# Fitting a nanobody to a DUF4982 domain

A tryptophan sits in a loop of the target, a DUF4982 domain-containing protein from Bacteroidaceae, near acidic residues and hydrophobic strands. The binder facing it is a nanobody of 113 residues. Every structure and binding effect described here is inferred by computation, not observed.

Target sequence: MKGDTAFFYSVLYRMLTLNGKSLGRKETGKDTYYAEFEVSYKPGKLEAIGYRNGKKVGTCKLETTGSVSKIQANPVWKEMSRDGKDINIIEIRLTDDKGRTVPEAENEIIVSVTGGAKLIGIDSPNLYYTGNFKTDRRKAQNGTLLVTVQSNGKNEKTVINLSSKGIKDTTISF

Starting nanobody: EVQLVESGGGVVQPGGSLRLSCVASRITSSRDFIAWYRQTPGNQRDWLATINYGGRTGYADSVKGRFTVSRDNAKNTVYLQMNSLRPEDTALYYCRDLFYQYWGQGTLVTVSS

The predicted pose of the binder on its target:
Amino acid sequence: MKGDTAFFYSVLYRMLTLNGKSLGRKETGKDTYYAEFEVSYKPGKLEAIGYRNGKKVGTCKLETTGSVSKIQANPVWKEMSRDGKDINIIEIRLTDDKGRTVPEAENEIIVSVTGGAKLIGIDSPNLYYTGNFKTDRRKAQNGTLLVTVQSNGKNEKTVINLSSKGIKDTTISF
Amino acid sequence: EVQLVESGGGVVQPGGSLRLSCVASRITSSRDFIAWYRQTPGNQRDWLATINYGGRTGYADSVKGRFTVSRDNAKNTVYLQMNSLRPEDTALYYCRDLFYQYWGQGTLVTVSS
Repeated sequence: MKGDTAFFYSVLYRMLTLNGKSLGRKETGKDTYYAEFEVSYKPGKLEAIGYRNGKKVGTCKLETTGSVSKIQANPVWKEMSRDGKDINIIEIRLTDDKGRTVPEAENEIIVSVTGGAKLIGIDSPNLYYTGNFKTDRRKAQNGTLLVTVQSNGKNEKTVINLSSKGIKDTTISF
Repeated sequence: EVQLVESGGGVVQPGGSLRLSCVASRITSSRDFIAWYRQTPGNQRDWLATINYGGRTGYADSVKGRFTVSRDNAKNTVYLQMNSLRPEDTALYYCRDLFYQYWGQGTLVTVSS
């Protein structure tokens, strides 16, 4: 499939760049105060640049991404005590191949926790930690999820595997 | 029954500070794990910071260095100190019990000149 076509509207800005390269400069009419750009959706950093009397007066930035290709998992803490009480929180991001979070991604992520911890939540308001398999997976929202685990008291490394259809698994440990 | 009540929201200028409170009226577990979230219209709630019963803290990258979470267990209260506030920090702020999955009702913070 082709990439999406997007329209970018800017009231104050008359030039659009992608990764530093101009996608065009548009003059507003005497009776309008915005510029409209039609661009193919491409990954990168969009920058709208405003001019007054030929002088740059402002910028506005938006970063675009490629398709989802990776699961990025970042534990908040590098360590978790093995005391049966401590928790860790894992920030999960669905990213393109450059590590940029894909802002509309809703891929379902399946979480497996083994070793020294148990899964206690994937940002679900309706469940205690019960071992229910319905709580081991959730669609990402805006390309992100938050996973919470708790020490089970065993003196073992905690291993977390993250999988999603069509994406290579990601495994972390601590 | 567990009930969380946020307070301390208000209007503040950019660069200013606010301290939010989350009071637990009947949370009596030493296993309480309290987190702060915020929400702008049309978006899901974003995690900001977490504190456990023993005072260990964690922060989202977007607020590291500007926000500090703390707690007073004798008062069943968790605080969020917010410094160097920016207009993009304007949101409804919630506290949440991560273990029992309860939410407070929220307190509004508006950052504008």

Numbering runs sequentially along each chain, without an antibody scheme. At the start, the binder's CDR2 loop meets target W77 through R56 and T57. Binder F33, W47 and T50 lie against the strands and nearby loop, and binder R96 forms a salt bridge with target D123. All substitutions are in the binder, and each variant is built on and compared with the best design so far.

## 1. Y100S

Binder Y100, in CDR3, has no steady contact with the target. What happens when it becomes serine?

The variant is a far better predicted binder, and Y100S is carried forward. S100 only grazes target Y128, but the pose shifts: binder D61 gains a salt bridge with target R93, while R96 loses its bridge to D123. A small side chain here probably lets the nanobody settle more favorably.

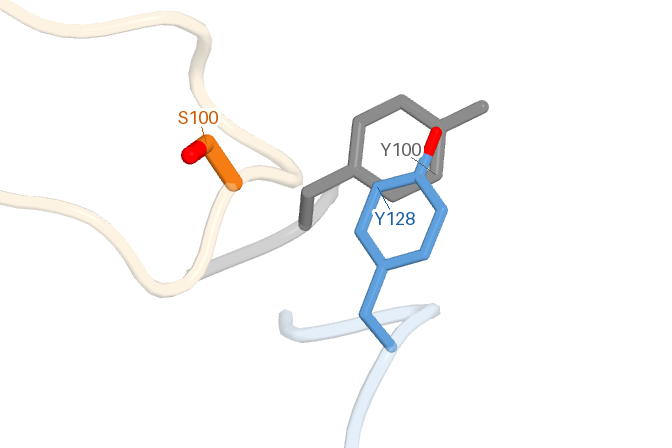
Y100S beside target Y128, with the old side chain gray, the new one orange and the target blue. Dashes in these pictures mark polar contacts in a single prediction; some don't hold up in repeat predictions, and the text doesn't count them.

## 2. Y59F and R96K

Binder Y59, in CDR2, brushes target V76 and E91, and R96, in CDR3, now lacks a steady partner. How do Y59F and R96K fare together?

They are predicted to stabilize the complex, and both are kept. F59 makes the same light contacts, while K96 rests on target P125 and hydrogen-bonds to N126. The pose shifts, binder Y37 and W103 also meet P125, and binder L98 forms a backbone-to-backbone hydrogen bond with target L127. A closer grip on this loop may explain the gain, though neither substitution is tested alone.

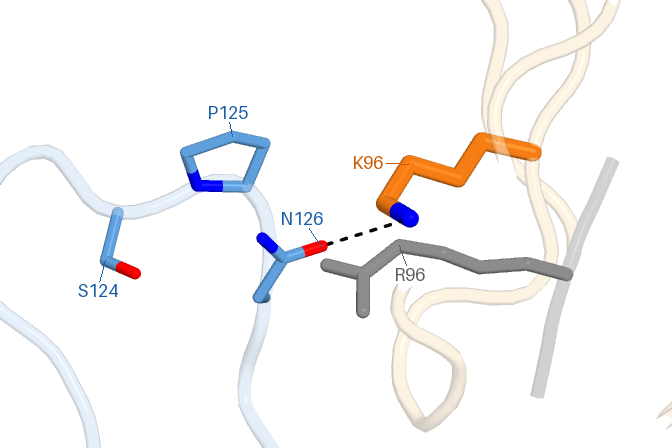
R96K with target S124, P125 and N126.

## 3. T28V

Binder T28, in CDR1, makes no lasting target contact. Does it matter if valine takes its place?

The result is a poorer predicted binder. V28 is no more engaged, yet K96 loses target P125 and N126, and L98 loses its backbone bond, although binder F99 gains I87 and Q150. The contacts do not explain how the effect reaches CDR3.

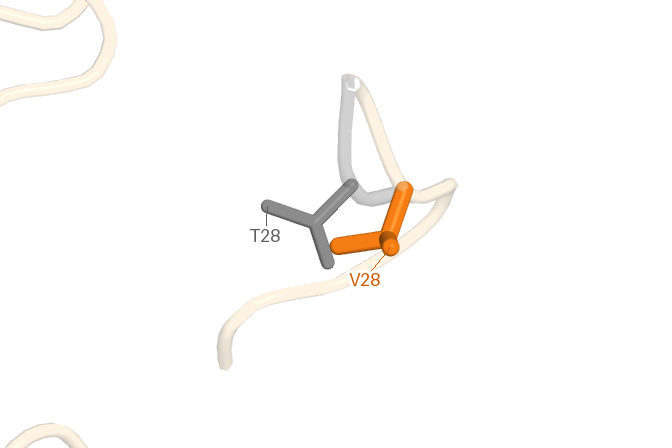
T28V, with no target residue near enough to draw.

## 4. R31E

Binder R31, also in CDR1, has no consistent partner. What does reversing its charge do?

R31E is predicted to destabilize the complex greatly. E31 forms a salt bridge with target K85 and F99 gains I87, but the hydrogen bonds from K96 to N126 and L98 to L127 disappear. The new charge pair seems to be outweighed by the loosening of CDR3.

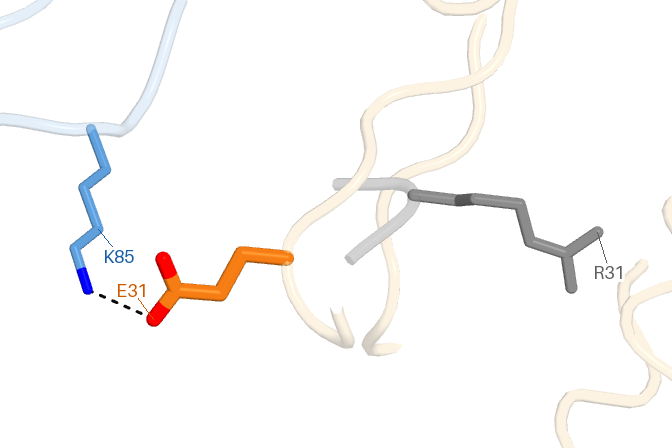
R31E near target K85, with the old binder laid onto the new pose.

## 5. T50V and G58R

In CDR2, binder T50 lightly touches target W77 and I89, and G58 skims V76 and W77. What follows from T50V with G58R?

This is a much poorer predicted binder, with no reliable placement on the target. Arginine may crowd the space that glycine leaves beside W77, but the loss of threonine's hydroxyl could also matter.

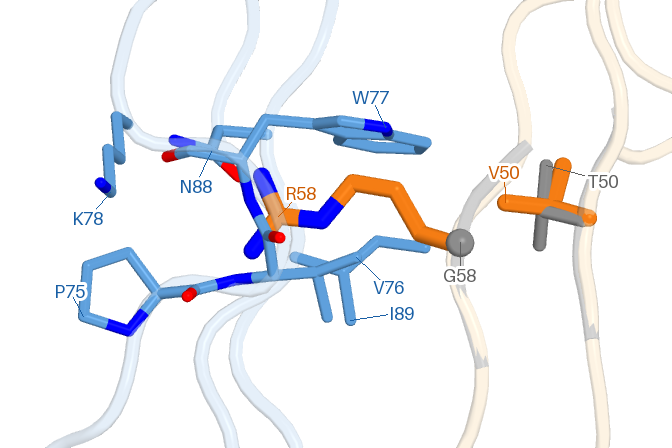
G58R and T50V laid onto the earlier pose, near target V76, W77 and I89.

## 6. S30D and R31E

Neither S30 nor R31 in the binder's CDR1 holds the target steadily. What if both become acidic?

A large destabilization is predicted. D30 finds no partner, and E31 lies against target K85 without a salt bridge. The pose shifts, separating binder Y37 from P125, W47 from I89 and D61 from E91, despite new contacts elsewhere. R31E fares badly alone, so S30D need not be responsible.

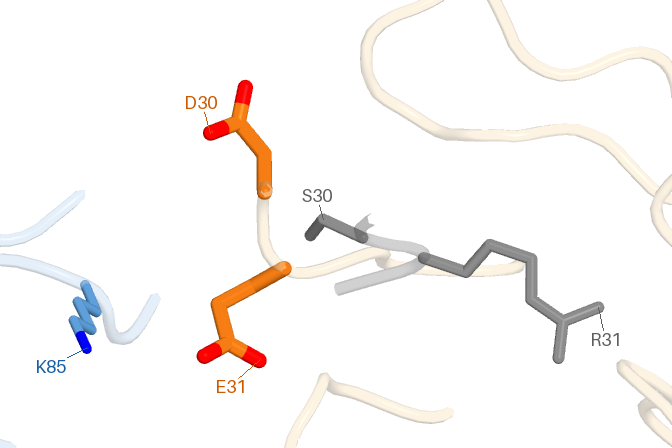
R31E and S30D with target K85, the old binder laid onto the new pose.

## 7. T57K

Binder T57, in CDR2, hydrogen-bonds to target W77 through its backbone. How does lysine do here?

Predicted binding is essentially unchanged, and T57 stays. K57 makes the same bond, which plausibly explains the tolerance: a main-chain interaction needs no particular side chain.

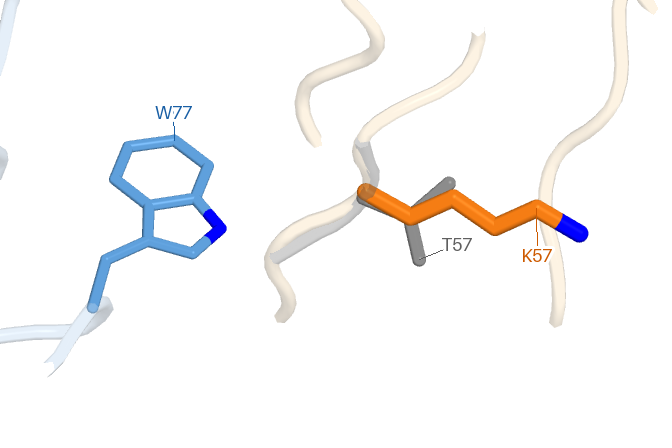
T57K beside target W77.

## 8. S30D and F33Y

In CDR1, binder S30 has no steady contact, while F33 lies against target I87. What comes of pairing S30D with F33Y?

The pair makes a poorer predicted binder. Y33 keeps I87 and adds a hydrogen bond to target D86, D30 stays unengaged, and K96 loses its bond to N126. That loss may offset the new bond, though it cannot be assigned to either substitution.

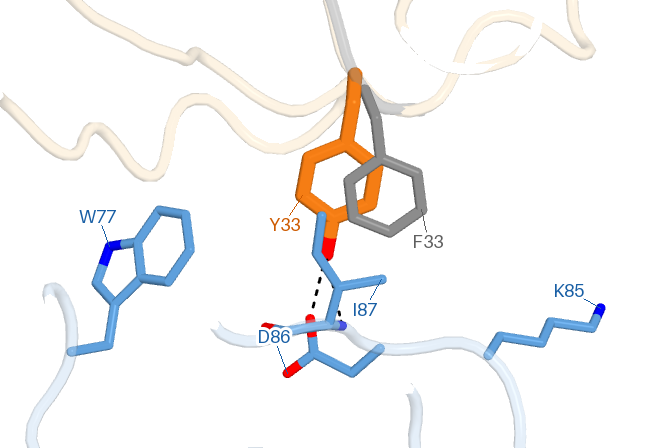
F33Y among target W77, K85, D86 and I87.

## 9. S100L

Binder S100 now just reaches target N126. How does the complex respond to leucine at this CDR3 position?

S100L is predicted to destabilize it severely. L100 finds no steady partner, and the pose moves. Binder Y37 leaves P125 and W47 leaves I89, while R45 picks up L127. As with the original tyrosine, bulk here appears to favor a less suitable pose.

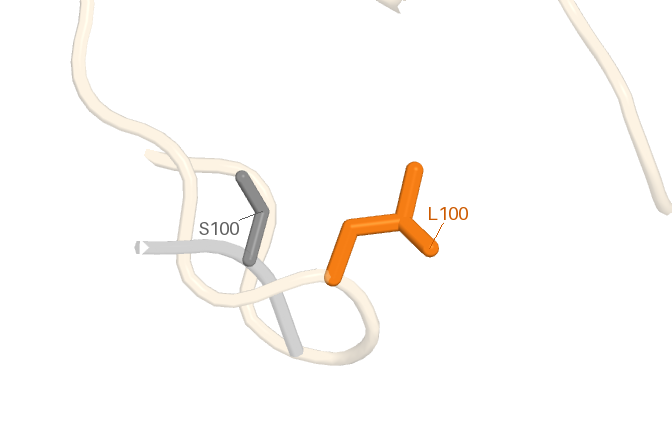
S100L with the old binder laid onto the new pose and no target residue close enough to draw.

## 10. R56F and S100T

Binder R56 lies on target W77, hydrogen-bonds to the E79 backbone and forms a salt bridge with D86. S100 grazes N126. What is the effect of R56F with S100T?

The variant is a far poorer predicted binder and has no dependable pose. Phenylalanine could cover a tryptophan but can supply neither polar interaction. That is a likely cost, although threonine's extra methyl group may contribute.

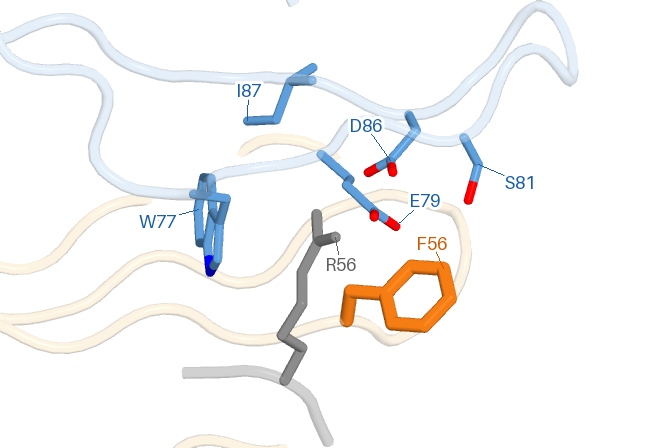
R56F with target W77, E79, S81, D86 and I87.

## 11. R56F and F59N

Binder R56 engages target W77, E79 and D86, while F59 brushes V76 and E91. How does R56F fare alongside F59N?

These substitutions are predicted to destabilize the complex sharply, and no convincing pose emerges. Sharing R56F with the previous variant points toward the missing arginine, but F59N also removes an aromatic ring from CDR2.

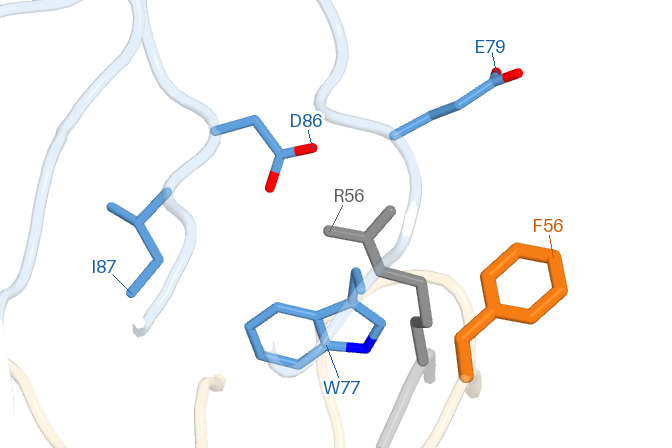
R56F near target W77, E79, D86 and I87.

## 12. F99I

Binder F99, in CDR3, nestles against target I120 and L127. What happens with isoleucine, another hydrophobic residue?

F99I gives a poorer predicted binder. I99 only skims target I87, I120 and Q150. The pose shifts, and binder Y37 trades P125 for a hydrogen bond to D123. A shorter, branched side chain probably cannot span the patch as the ring does.

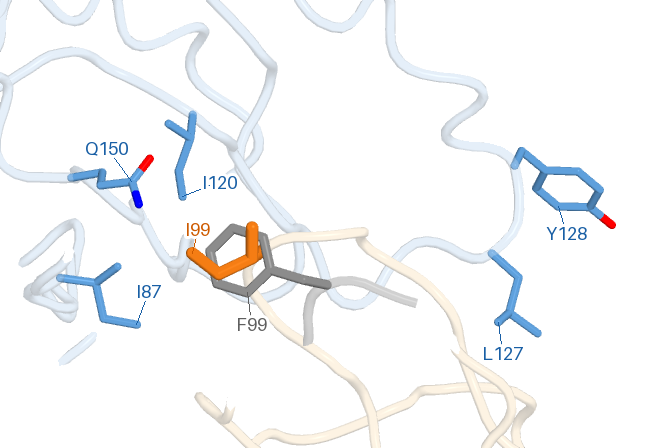
F99I among target I87, I120, L127, Y128 and Q150.

## 13. Y53L and K96H

Binder Y53, in CDR2, lightly contacts target D83, and K96 holds P125 and N126. What do Y53L and K96H do together?

The complex is predicted to be much less stable, and the binder cannot be placed with confidence. Histidine is shorter than lysine and usually uncharged, so it may miss N126. The share due to Y53L is unknown.

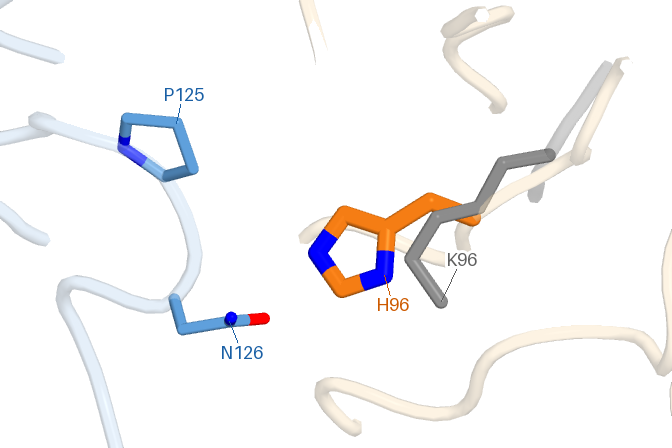
K96H beside target P125 and N126.

## 14. R56K and F99Q

Binder R56 meets target W77, E79 and D86, and F99 covers I120 and L127. What results from R56K with F99Q?

This variant is a much poorer predicted binder, without a trustworthy pose. Lysine keeps the charge but lacks arginine's flat, multiply hydrogen-bonding tip, and glutamine brings a polar group to a hydrophobic patch. Either could account for the loss.

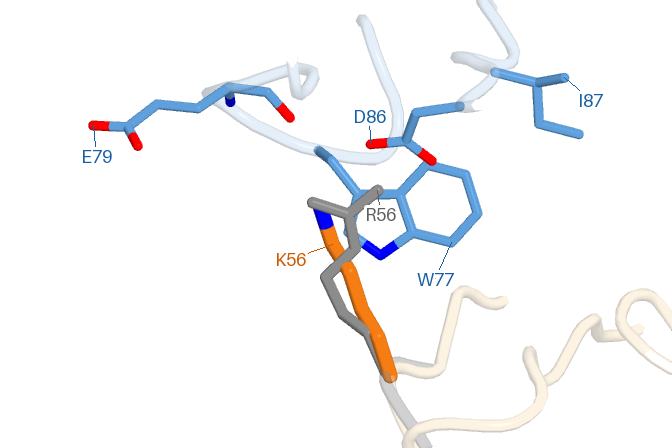
R56K laid onto the earlier pose, with target W77, E79, D86 and I87.

## 15. N52W and F99V

Binder N52, in CDR2, grazes target D86, while F99 rests on I120 and L127. How do N52W and F99V affect the fit?

They are predicted to destabilize the complex heavily. Neither new residue contacts the target steadily, and the pose shifts, breaking R56's bond to the E79 backbone. Valine may be too short for the patch, and tryptophan may disturb CDR2.

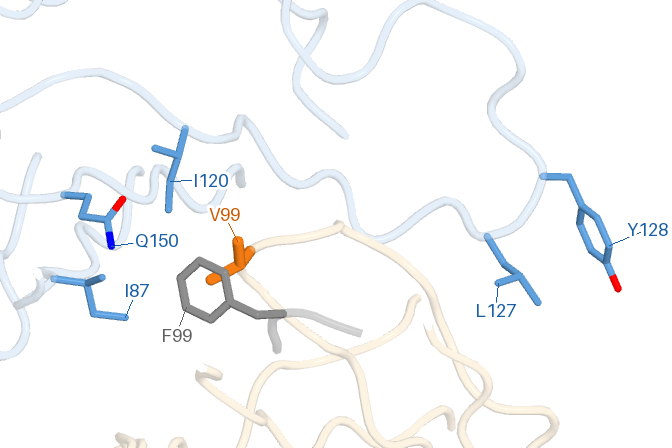
F99V with target I87, I120, L127, Y128 and Q150.

## 16. F99W

Binder F99 bridges target I120 and L127. What does a larger aromatic ring do here?

F99W yields a far poorer predicted binder. W99 keeps I120 but not L127, and K96 loses both P125 and N126. Taken with isoleucine, this suggests that the patch selects for shape as well as hydrophobicity.

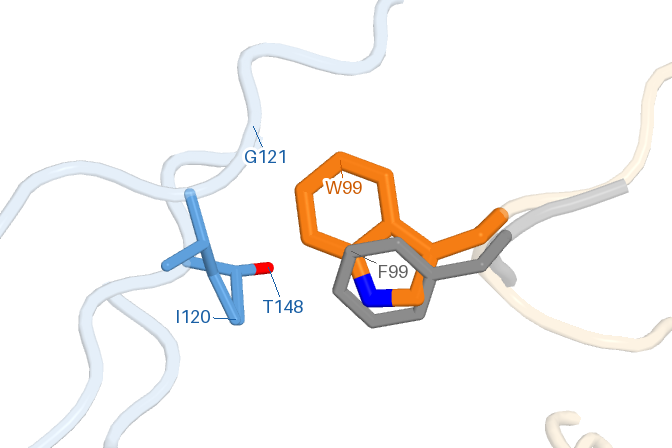
W99 and the original F99 near target I120, G121 and T148, with the old binder laid onto the new pose.

## 17. R56F and S100V

Binder R56 sits among target W77, E79 and D86, and S100 is just within reach of N126. What is the outcome of R56F with S100V?

Strong destabilization is predicted, with no credible pose. The variant removes arginine's polar interactions and enlarges position 100, so their effects cannot be separated.

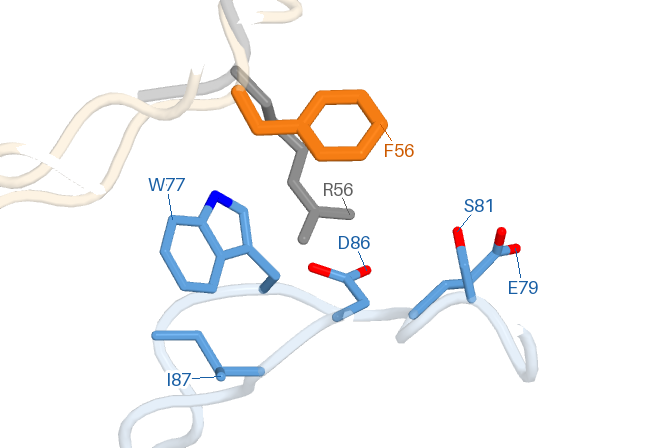
R56F laid onto the earlier pose, near target W77, E79, S81, D86 and I87.

## The best design

Variant 2 is the overall best, carrying Y59F, R96K and Y100S. It is a far better predicted binder than the start, with a moderately confident modelled interface.

Final nanobody: EVQLVESGGGVVQPGGSLRLSCVASRITSSRDFIAWYRQTPGNQRDWLATINYGGRTGFADSVKGRFTVSRDNAKNTVYLQMNSLRPEDTALYYCKDLFSQYWGQGTLVTVSS

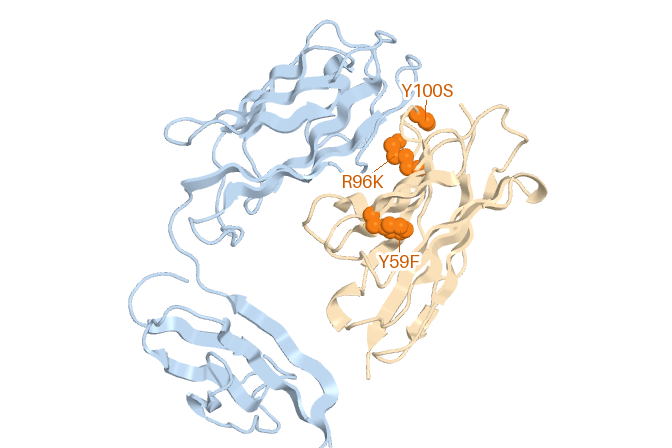
The final complex, with the target pale blue, the binder pale orange and side chains that differ from the start as orange spheres.

## What this target wants

The predictions favor a binder that holds two target loops and the strands between them. At target W77, E79 and D86, they favor arginine at binder position 56, which combines packing, hydrogen bonding and charge. Every variant lacking it loses a reliable pose, though each carries a second substitution. Position 57 contributes its backbone and accepts threonine or lysine.

Around target P125 to L127, the favored arrangement has binder K96 bonded to N126, the L98 backbone paired with L127, and a small serine at 100. Phenylalanine at 99 suits I120 and L127 better than isoleucine or tryptophan. Aromatic residues supply further packing: binder F33 on I87, W47 on V76, I89 and L146, and Y37 and W103 on P125. Binder D61 pairs with target R93, despite lying near the like charge of E91.

The predictions disfavor bulk at 100, glutamate at 31 and valine at 28. They also argue against gaining a polar contact in CDR1 at the expense of CDR3's hold on the target.